# Lab notebook: an antibody Fv against a TUDOR domain-containing protein

Target, the hypervirulence associated protein TUDOR domain-containing protein from Microvirga: MTTHAFKIGQHVQAKETPLCNMPHGTFSIVNLLPSAADGVPLYHIRRIPDGDERIVRQYEIEVARGGSGDEFGRDERMH

Starting antibody Fv, heavy and light, each numbered sequentially along its chain: VH: DVQLQESGPSLVKPSQTLSLTCSVTGDSITDDNWSWIRKFPGNRLEYMGFVYADGGTSYNPSLKSRISITRDTSKNQYYLDLNSVTTEDTATYYCANLPKGYWGQGTLVTVSA VL: DIVLTQSPATLSVTPGNSVSLSCRASQSVYILLHWYQQKSHESPRLLIKYVTIRDSGIPSRFSGSGSGTDFTLSINSVETEDFGMYFCQQFFNGQITFGGGTKLEIK

Structure prediction before any mutation:
């Protein structure tokens, strides 16, 4: 049984694989969608900051790279 | 259970700013997207705008020059400001979470001299 | 902008008969299409989310189908409580729009 691994508002990025054709950049999860016909969780995501939106499968994304490159994991005073 | 409740004035004069508050209980406003919708006399629904879980906003293009949606995560509230109102802004205003089907009860705002 | 066009504008039906309501999008909204019912003096009520999924407490006589740009709400064996306005709604590409509605009325 496969469940959604990411939450609304969480920052994600494309997995770096030869078969991924998702654009580079940081995306935010807009909504958790019903799973595809093959049972794979789907997401509605939005690129930060330009707002490019798309629907992706769970295995196409991963947690956005952390540390100072993530806007939530960045500024010391924000957290 | 998630509950939404609108609050604000029921009467606003033309050219003023209409300001409404939506108080949300039962969920954190940083965990979902939250919207403002209005219903005109004659039952037409108009989507006004929303705030994403990450704090970004999107607005109906017809309102973009006059609308602002903000939030206060410590109070679990989000807000509508609609500038330079006219009598054509008279409507019932709703706050809502559309994908989950949660709506406030609505508040009628009349714009009249 | 994404435009949702609902047809027919008004649908007259005798209770017990079945109906279908159409919603067409000006561009693909994938599965991000939802259906609402609104009766006089009430807040809108979510019926169907993501094209086919009934919201909690919605009777099984309501069903949805379609994909991409063409969507249908079906009501099997209409009951007197079903009369009112029906709206489709989409949420894609930073845009949320409602269709113009279909009024379901007694024949």
């Amino acid at each position: 049984m496969t469940t959604h691994a990411f939450k609304i508002g969480q920052h994600v990025q494309a997995k770096e694989t030869p078969l991924c054709n998702m654009p580079h950049g940081t995306f935010s999860i807009v909504n958790l969608l019903p799973s595809a016909a093959d049972g794979v969780p789907l997401y509605h995501i939005r690129r930060i900051p330009d707002g490019d939106e798309r629907i992706v499968r769970q295995y196409e994304i991963e947690v956005a790279r952390g540390g100072s490159g993530d806007e939530f994991g960045r500024d010391e005073r924000m957290h | 259970d998630v509950q939404l409740q609108e609050s604000g004035p029921s009467l606003v004069k033309p050219s003023q700013t209409l300001s409404l508050t939506c108080s949300v209980t039962g969920d954190s406003i940083t965990d979902d997207n939250w919207s403002w919708i209005r219903k005109f006399p004659g039952n037409r629904l108009e989507y006004m705008g929303f705030v994403y879980a990450d704090g970004g906003t999107s607005y109906n293009p017809s309102l973009k020059s006059r609308i602002s949606i903000t939030r206060d995560t410590s109070k679990n509230q989000y807000y509508l400001d609609l500038n330079s109102v006219t009598t054509e802004d008279t409507a019932t205003y709703y706050c809502a979470n559309l994908p989950k089907g949660y709506w406030g009860q609505g508040t009628l705002v009349t714009v009249s001299a | 902008d994404i435009v949702l066009t609902q047809s027919p504008a008004t649908l007259s039906v005798t209770p017990g008969n079945s109906v279908s309501l159409s919603c067409r999008a000006s561009q693909s909204v994938y599965i991000l299409l939802h259906w609402y019912q609104q009766k006089s003096h009430e807040s809108p009520r979510l019926l169907i989310k993501y094209v086919t999924i009934r919201d909690s407490g919605i009777p099984s006589r309501f069903s949805g189908s379609g994909s991409g740009t063409d969507f249908t709400l079906s009501i099997n064996s209409v009951e007197t409580e079903d009369f009112g306005m029906y709206f489709c709604q989409q949420f894609f590409n930073g845009q949320i729009t409602f269709g113009g509605g279909t009024k379901l009325e007694i024949k």

Nothing here is measured in a laboratory: the structures are computed, and each effect is called from how a structure prediction model scores the interface.

## 1. Heavy Y52W + heavy P99E

Heavy Tyr52, in CDR-H2, packs against target Val30 and Arg46 and hydrogen-bonds to target Glu53. Heavy Pro99, in CDR-H3, packs against target Asn31. The variant puts a larger aromatic at the first position and a negative charge at the second.

On the matter of heavy Y52W + heavy P99E, binding is predicted to suffer badly. The baseline stays as it is. Neither new side chain is placed reliably, so no new contacts can be read. Trp's extra bulk may fit poorly where Tyr sat, but the pair does not separate the two effects.

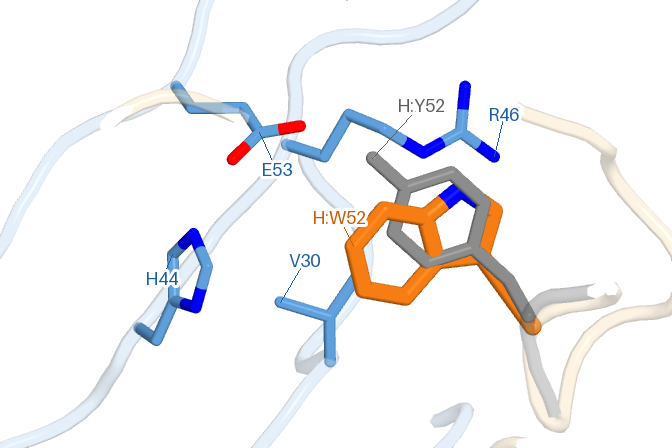
Heavy Y52W near target Val30, His44, Arg46 and Glu53, with the old side chain in gray, the new one in orange and the target's residues in blue. Here and below, any dashes link polar atoms that lie close in one sampled model; a bond that most other predictions lack is treated as absent in the text.

## 2. Heavy Y52W + light L32I

The same Tyr-to-Trp substitution now comes with a change in CDR-L1. Light Leu32 packs against target Leu33, His44 and Ile55, and Ile is a hydrophobic residue of the same size with a different branching pattern.

Under the heavy Y52W + light L32I variant, interaction with the target is predicted to be disfavoured, and the baseline is kept. The model gives no dependable position for Trp52 or Ile32. Since Leu and Ile are so alike, the bulkier Trp is the likelier source of trouble, though this remains an inference from a paired change.

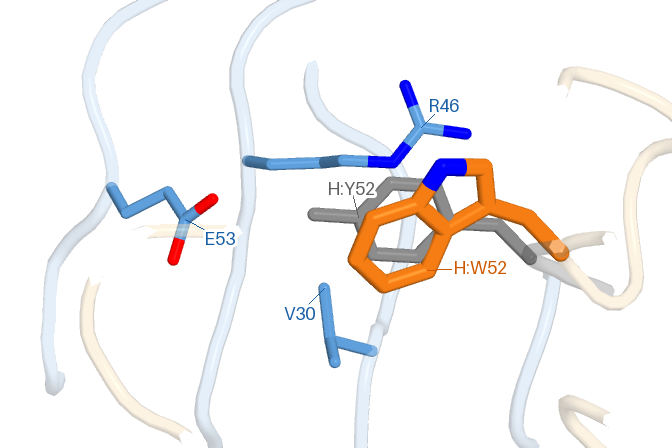
Heavy Y52W near target Val30, Arg46 and Glu53.

## 3. Heavy T30W + heavy Y52W

Heavy Thr30, in CDR-H1, has no steady contact with the target, while heavy Tyr52 holds its place against Val30, Arg46 and Glu53. Both become Trp, so two large aromatics enter the heavy chain's side of the interface.

Once the heavy T30W + heavy Y52W variant is considered, binding of the binder to the target is expected to decrease sharply relative to the baseline, which remains unchanged. Neither Trp settles into a trustworthy pose. Added bulk is a plausible cause, but its share at each position is unknown.

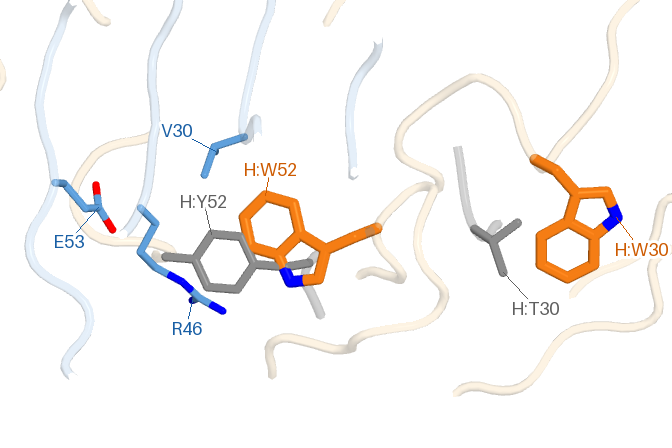
Heavy Y52W and heavy T30W near target Val30, Arg46 and Glu53.

## 4. Heavy D31S + heavy Y52W

Heavy Asp31, in CDR-H1, only grazes target Ile8. Ser is smaller and uncharged. Alongside it, heavy Tyr52, with its packing on Val30 and Arg46 and its hydrogen bond to Glu53, again becomes Trp.

On the matter of heavy D31S + heavy Y52W, binding is predicted to suffer. Neither substitution is carried forward. The placement of both new side chains is uncertain. Asp31 has little contact to lose, so the change in size at position 52 is the more likely reason, without being isolated.

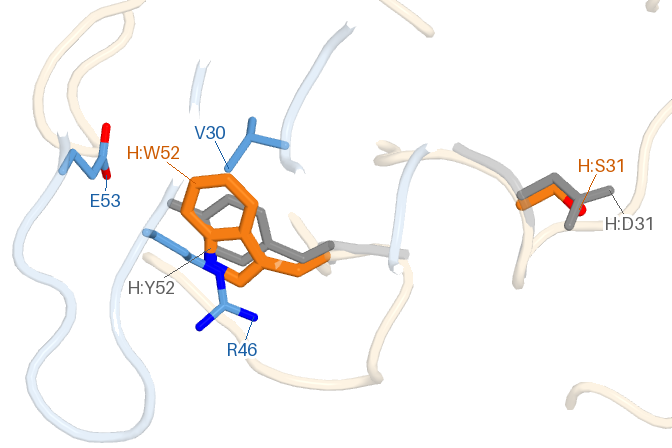
Heavy Y52W and heavy D31S near target Val30, Arg46 and Glu53.

## 5. Heavy D31S + light N93L

Heavy D31S returns, again at a position that makes only slight contact with target Ile8. Its partner is in CDR-L3, where the backbone of light Asn93 hydrogen-bonds to target Glu53. Leu replaces a polar side chain with a hydrophobic one.

Under the heavy D31S + light N93L variant, interaction with the target is predicted to be strongly disfavoured. The baseline holds. No reliable pose emerges for Ser31 or Leu93. A backbone hydrogen bond does not strictly depend on the side chain, but a hydrophobic Leu may be a poor neighbour for charged Glu53.

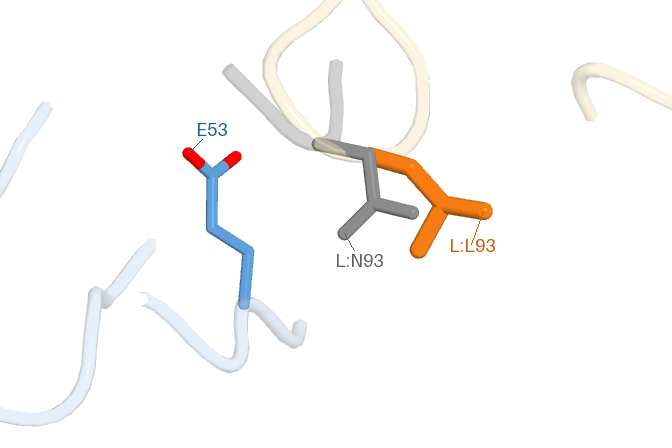
Light N93L near target Glu53, with the variant laid onto the earlier design's pose.

## 6. Light Y50F + light I53R

Both positions are in CDR-L2. Light Tyr50 packs against target Leu33 and Pro34, and light Ile53 packs against Pro34. Phe keeps the aromatic ring but drops the hydroxyl; Arg replaces a hydrophobic side chain with a long, positively charged one.

Once the light Y50F + light I53R variant is considered, binding of the binder to the target is expected to decrease markedly relative to the baseline, which stays in force. Neither replacement is confidently positioned. Charge set against a hydrophobic patch is a reasonable suspect, although Y50F may contribute too.

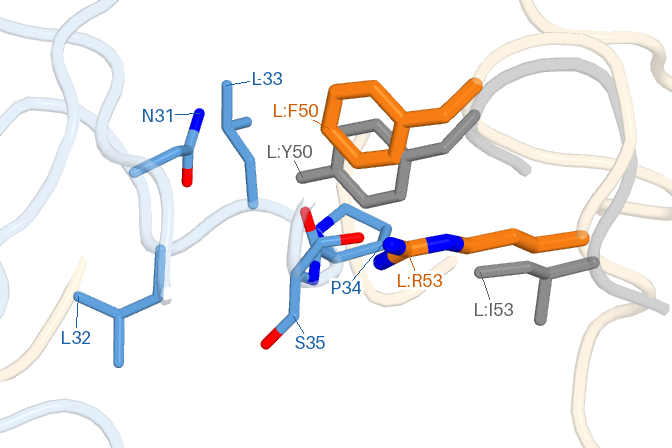
Light Y50F and light I53R near target Asn31, Leu32, Leu33, Pro34 and Ser35, with the variant laid onto the earlier design's pose.

## 7. Heavy D32L + heavy A53F

Heavy Asp32, in CDR-H1, lightly touches target Ile8 and Asn31. Heavy Ala53, in CDR-H2, packs on Ile8. The variant trades the acid for hydrophobic Leu and the small Ala for a much larger Phe.

On the matter of heavy D32L + heavy A53F, binding is predicted to suffer heavily, so the baseline is retained. The model cannot place Leu32 or Phe53 with confidence. Phe may simply be too big for a spot that Ala fills, but the loss of Asp32's charge is not ruled out.

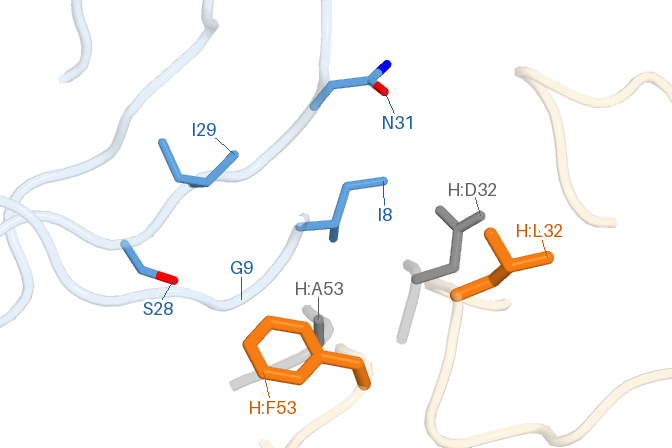
Heavy A53F and heavy D32L near target Ile8, Gly9, Ser28, Ile29 and Asn31.

## 8. Heavy D54G + heavy P99S

Heavy Asp54, in CDR-H2, hydrogen-bonds to target Ser28, and heavy Pro99 packs on target Asn31. Gly removes the Asp side chain altogether, while Ser brings a small polar group in place of Pro.

Under the heavy D54G + heavy P99S variant, interaction with the target is predicted to be greatly disfavoured. The baseline is not replaced. The pose is too uncertain to show new contacts. Gly has no side chain with which to replace Asp54's hydrogen bond, which likely costs something; how much P99S adds is unknown.

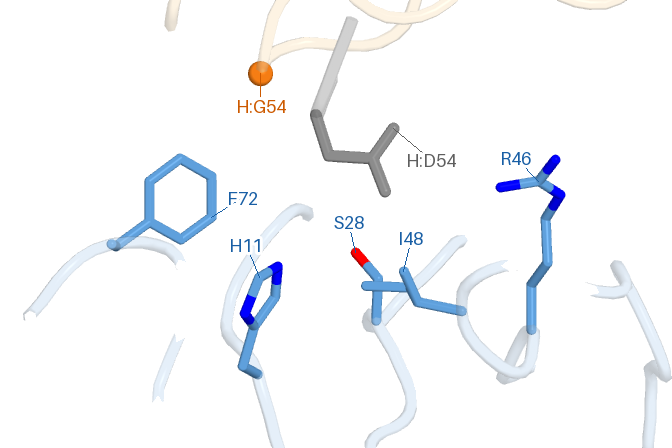
Heavy D54G near target His11, Ser28, Arg46, Ile48 and Phe72, with the variant laid onto the earlier design's pose.

## 9. Heavy Y52L + heavy D54G

Two CDR-H2 residues change together. Heavy Tyr52 packs on target Val30 and Arg46 and hydrogen-bonds to Glu53; heavy Asp54 hydrogen-bonds to Ser28. Leu is hydrophobic but has no ring, and Gly has no side chain.

Once the heavy Y52L + heavy D54G variant is considered, binding of the binder to the target is expected to fall far below the baseline. That design remains the reference. Neither position is modelled reliably. The pair strips away an aromatic ring and a charge, and either loss could weaken the interface.

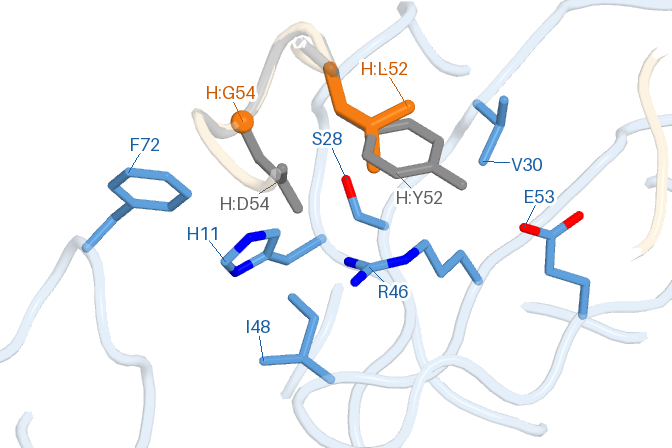
Heavy Y52L and heavy D54G near target His11, Ser28, Val30, Arg46, Ile48, Glu53 and Phe72, with the variant laid onto the earlier design's pose.

## 10. Heavy L98P + light L32I

Heavy Leu98, in CDR-H3, has no steady contact with the target. Light Leu32 packs on target Leu33, His44 and Ile55. Pro is more rigid than Leu, and Ile keeps the hydrophobic character of position 32.

On the matter of heavy L98P + light L32I, binding is predicted to improve. Both substitutions carry forward into a new baseline. Ile32 packs on the same three target residues, and Pro98 still has no steady contact. The contacts therefore do not explain the gain; a stiffer CDR-H3 is one possibility, and the pair leaves credit undivided.

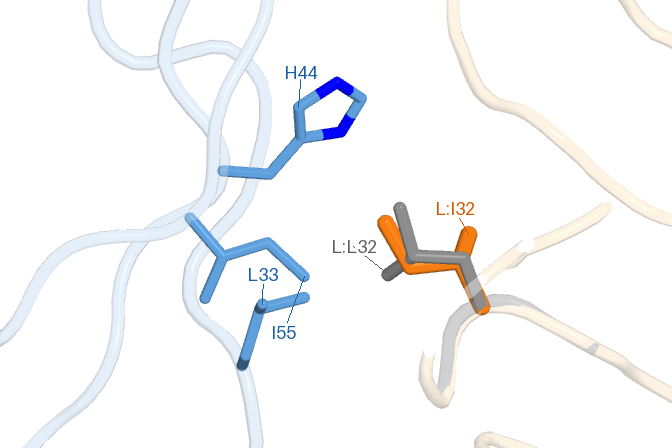
Light L32I near target Leu33, His44 and Ile55, with the old binder laid onto the new pose.

## 11. Heavy D32E + heavy Y52Q

Heavy Asp32 grazes target Ile8 and Asn31; Glu keeps its negative charge on a longer side chain. Heavy Tyr52 packs on Val30 and Arg46 and hydrogen-bonds to Glu53; Gln is polar but not aromatic.

Under the heavy D32E + heavy Y52Q variant, interaction with the target is predicted to be severely disfavoured, and the baseline from trial 10 stands. Both new side chains lack a credible pose. Losing the ring at position 52 is a likely factor, with the extra length at position 32 a possible second.

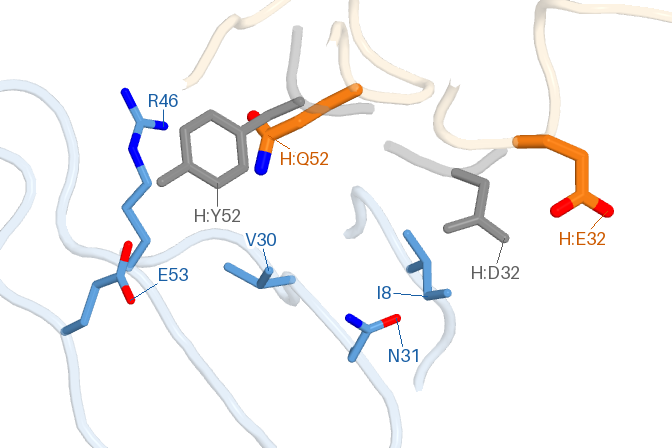
Heavy Y52Q and heavy D32E near target Ile8, Val30, Asn31, Arg46 and Glu53, with the variant laid onto the earlier design's pose.

## 12. Heavy G55S + light F91L

Heavy Gly55, in CDR-H2, makes slight contact with target Gly73. Light Phe91, in CDR-L3, packs on target Val30. Ser adds a small polar side chain, and Leu keeps the hydrophobicity of Phe without its ring.

Once the heavy G55S + light F91L variant is considered, binding of the binder to the target is expected to drop substantially relative to the baseline, which is left alone. No firm placement is available for either residue. Loss of the aromatic surface against Val30 may matter, though G55S could also be at fault.

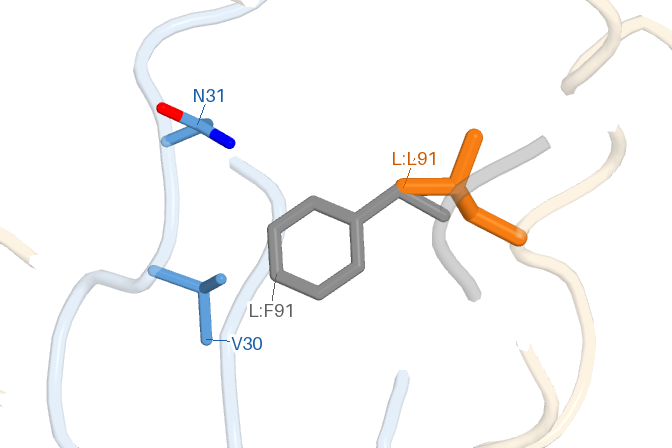
Light F91L near target Val30 and Asn31, with the variant laid onto the earlier design's pose.

## 13. Light Y50K + light G94S

Light Tyr50 packs on target Leu33 and Pro34, and the backbone of light Gly94 hydrogen-bonds to target Glu53. Lys brings a positive charge to the first site; Ser gives the second a side chain it did not have.

On the matter of light Y50K + light G94S, binding is predicted to suffer greatly. The baseline is unchanged. The model is unsure where Lys50 and Ser94 go. A charged, ring-free side chain suits hydrophobic Leu33 and Pro34 poorly, which may explain part of the loss.

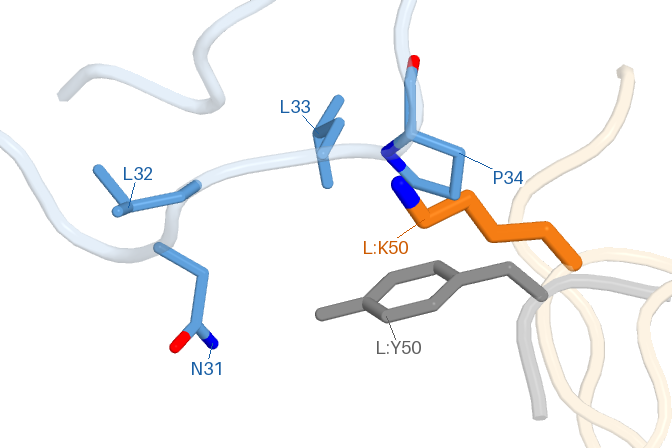
Light Y50K near target Asn31, Leu32, Leu33 and Pro34, with the variant laid onto the earlier design's pose.

## 14. Light I31V + light F91Y

Light Ile31, in CDR-L1, lightly touches target Leu33 and Pro34. Light Phe91 packs on target Val30. Val is slightly shorter than Ile, and Tyr is Phe with an added hydroxyl.

Under the light I31V + light F91Y variant, interaction with the target is predicted to be disfavoured, so neither change is kept. Here the new contacts can be read: Tyr91 still packs on Val30, but Val31 no longer has a steady contact. The shorter side chain may account for some of the decline, while any cost of the new hydroxyl cannot be separated.

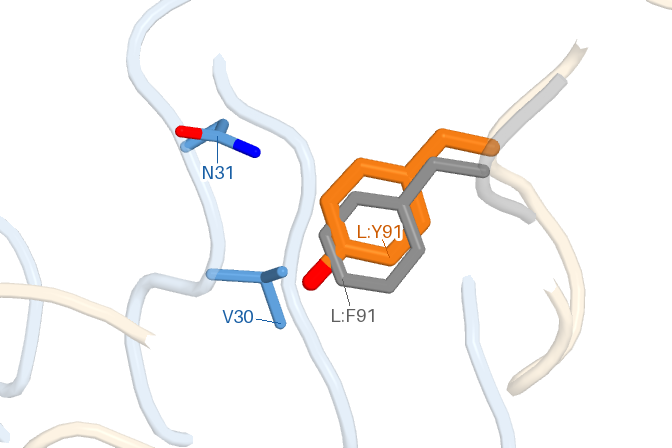
Light F91Y near target Val30 and Asn31.

## 15. Light Y50S + light G94K

The same two light positions as in trial 13 change again. Tyr50, packed on target Leu33 and Pro34, becomes small, polar Ser. Gly94, whose backbone hydrogen-bonds to target Glu53, becomes long, positively charged Lys.

Once the light Y50S + light G94K variant is considered, binding of the binder to the target is expected to decrease by a wide margin relative to the baseline, which is kept. Neither new residue has a dependable pose. Ser is too small to replace Tyr's packing surface, a likely cost. Lys94's opposite charge to Glu53 evidently does not rescue the pair.

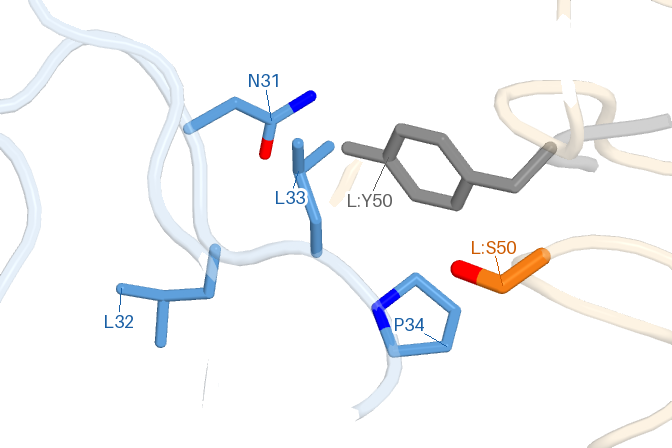
Light Y50S near target Asn31, Leu32, Leu33 and Pro34.

## 16. Heavy Y52R + light Y30V

Heavy Tyr52 packs on target Val30 and Arg46 and hydrogen-bonds to Glu53. Light Tyr30, in CDR-L1, packs on target Ile55. Arg is long and positively charged; Val is hydrophobic but much smaller than Tyr.

On the matter of heavy Y52R + light Y30V, binding is predicted to suffer severely, and the baseline remains. Confidence in both new placements is lacking. Arg52 would bring a positive charge near the target's own Arg46, a plausible source of repulsion, while Val30 offers less surface to Ile55.

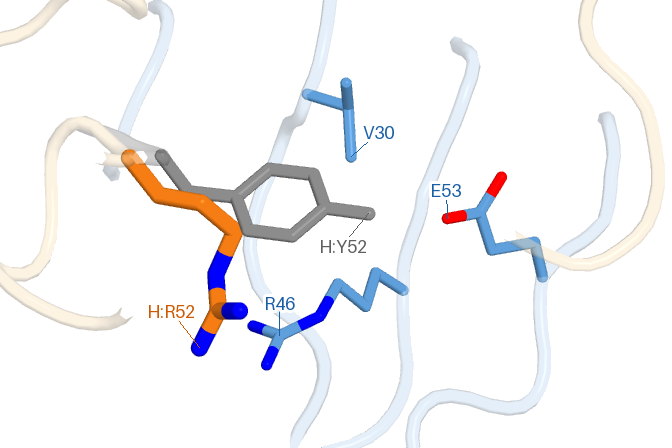
Heavy Y52R near target Val30, Arg46 and Glu53, with the variant laid onto the earlier design's pose.

## 17. Heavy D32Y + light F91D

Heavy Asp32, which makes light contact with target Ile8 and Asn31, becomes a large aromatic. Light Phe91, packed on target Val30, becomes a small, negatively charged Asp.

Under the heavy D32Y + light F91D variant, interaction with the target is predicted to be very much disfavoured. The baseline continues. Neither side chain is located with any certainty. Asp is a poor chemical match for hydrophobic Val30, so F91D is a likely contributor, but D32Y changes both size and charge at the same time.

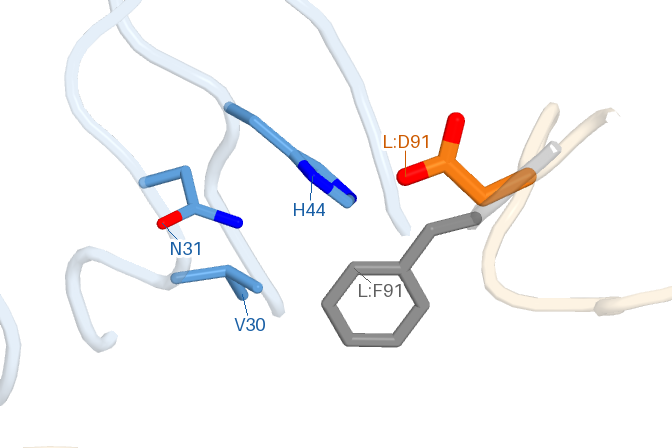
Light F91D near target Val30, Asn31 and His44, with the variant laid onto the earlier design's pose.

## 18. Heavy D31S + heavy P99E

Two substitutions seen earlier with other partners now meet on the current baseline. Heavy Asp31 slightly touches target Ile8, and heavy Pro99 here makes only light contact with target Asn31. Ser removes a negative charge at one position, and Glu adds one at the other.

Once the heavy D31S + heavy P99E variant is considered, binding of the binder to the target is expected to increase relative to the baseline. Both substitutions carry forward. Ser31 and Glu99 keep the same slight contacts, while heavy Tyr52 loses its hydrogen bond to Glu53. The contacts do not explain the improvement, nor does the pair show which substitution brings it.

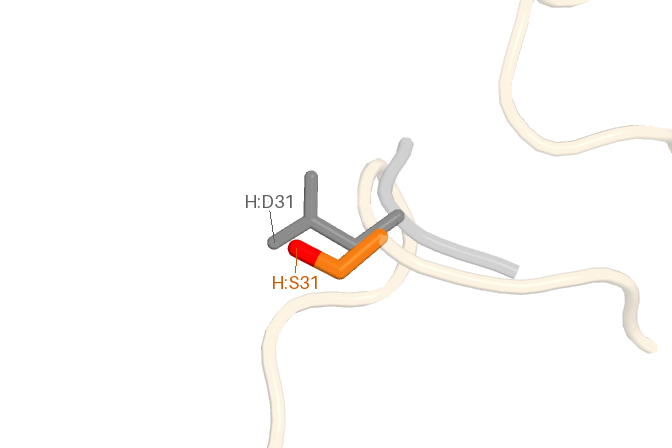
Heavy D31S, with no target residue close enough to be drawn.

## The resulting design

The variant from trial 18 is the overall best. It carries heavy D31S + heavy L98P + heavy P99E + light L32I, and its predicted binding is far better than the starting design's. The modelled interface is confident.

Final design, heavy and light: VH: DVQLQESGPSLVKPSQTLSLTCSVTGDSITSDNWSWIRKFPGNRLEYMGFVYADGGTSYNPSLKSRISITRDTSKNQYYLDLNSVTTEDTATYYCANPEKGYWGQGTLVTVSA VL: DIVLTQSPATLSVTPGNSVSLSCRASQSVYIILHWYQQKSHESPRLLIKYVTIRDSGIPSRFSGSGSGTDFTLSINSVETEDFGMYFCQQFFNGQITFGGGTKLEIK

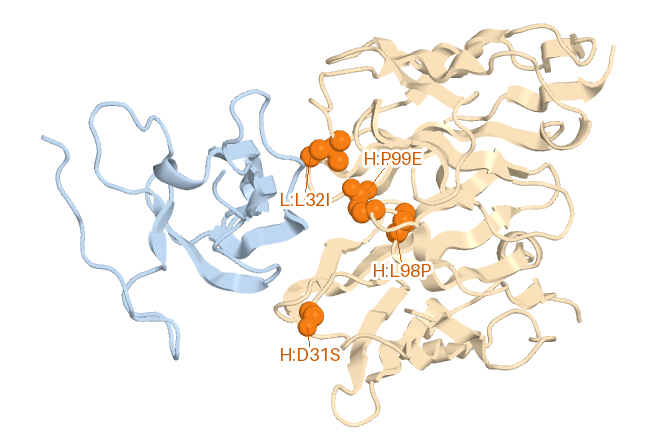
The whole final complex, with the target in pale blue, the binder in pale orange and the side chains that differ from the start as orange spheres.

## What this target wants from a binder

The predictions favor hydrophobic and aromatic light-chain residues over target Val30, Leu33, Pro34 and Ile55. Light Tyr50 is best kept: Phe, Lys and Ser all sit in disfavoured pairs. The same holds for light Phe91 against Leu, Tyr and Asp. Light Tyr30 and Ile53 also pack here, and their single replacements, Val and Arg, fare badly in company. Light position 32 accepts Ile with its contacts intact.

On the heavy chain, Tyr52 is the safest choice. Trp, Leu, Gln and Arg all appear in losing pairs, yet the final design does without Tyr52's hydrogen bond to Glu53, so its packing on Val30 and Arg46 may matter more. Asp54 suits its surroundings: in the final model it hydrogen-bonds to His11 and Ser28 and forms a salt bridge with Arg46. Ala53 is better left small, and Asp32 left alone, though every test there is paired.

Heavy Asn33, heavy Lys100 and light Phe92 also make contacts in the final model, but no substitution tests them. Light Asn93 and Gly94 reach Glu53 through their backbones, and changes at either coincide with large predicted losses.

The predictions advise against charge over the hydrophobic patch, extra bulk at heavy 52 or 53, and loss of Asp54. At the edge, context matters: heavy D31S and P99E each appear in losing pairs, but together, on the improved baseline, they are favoured.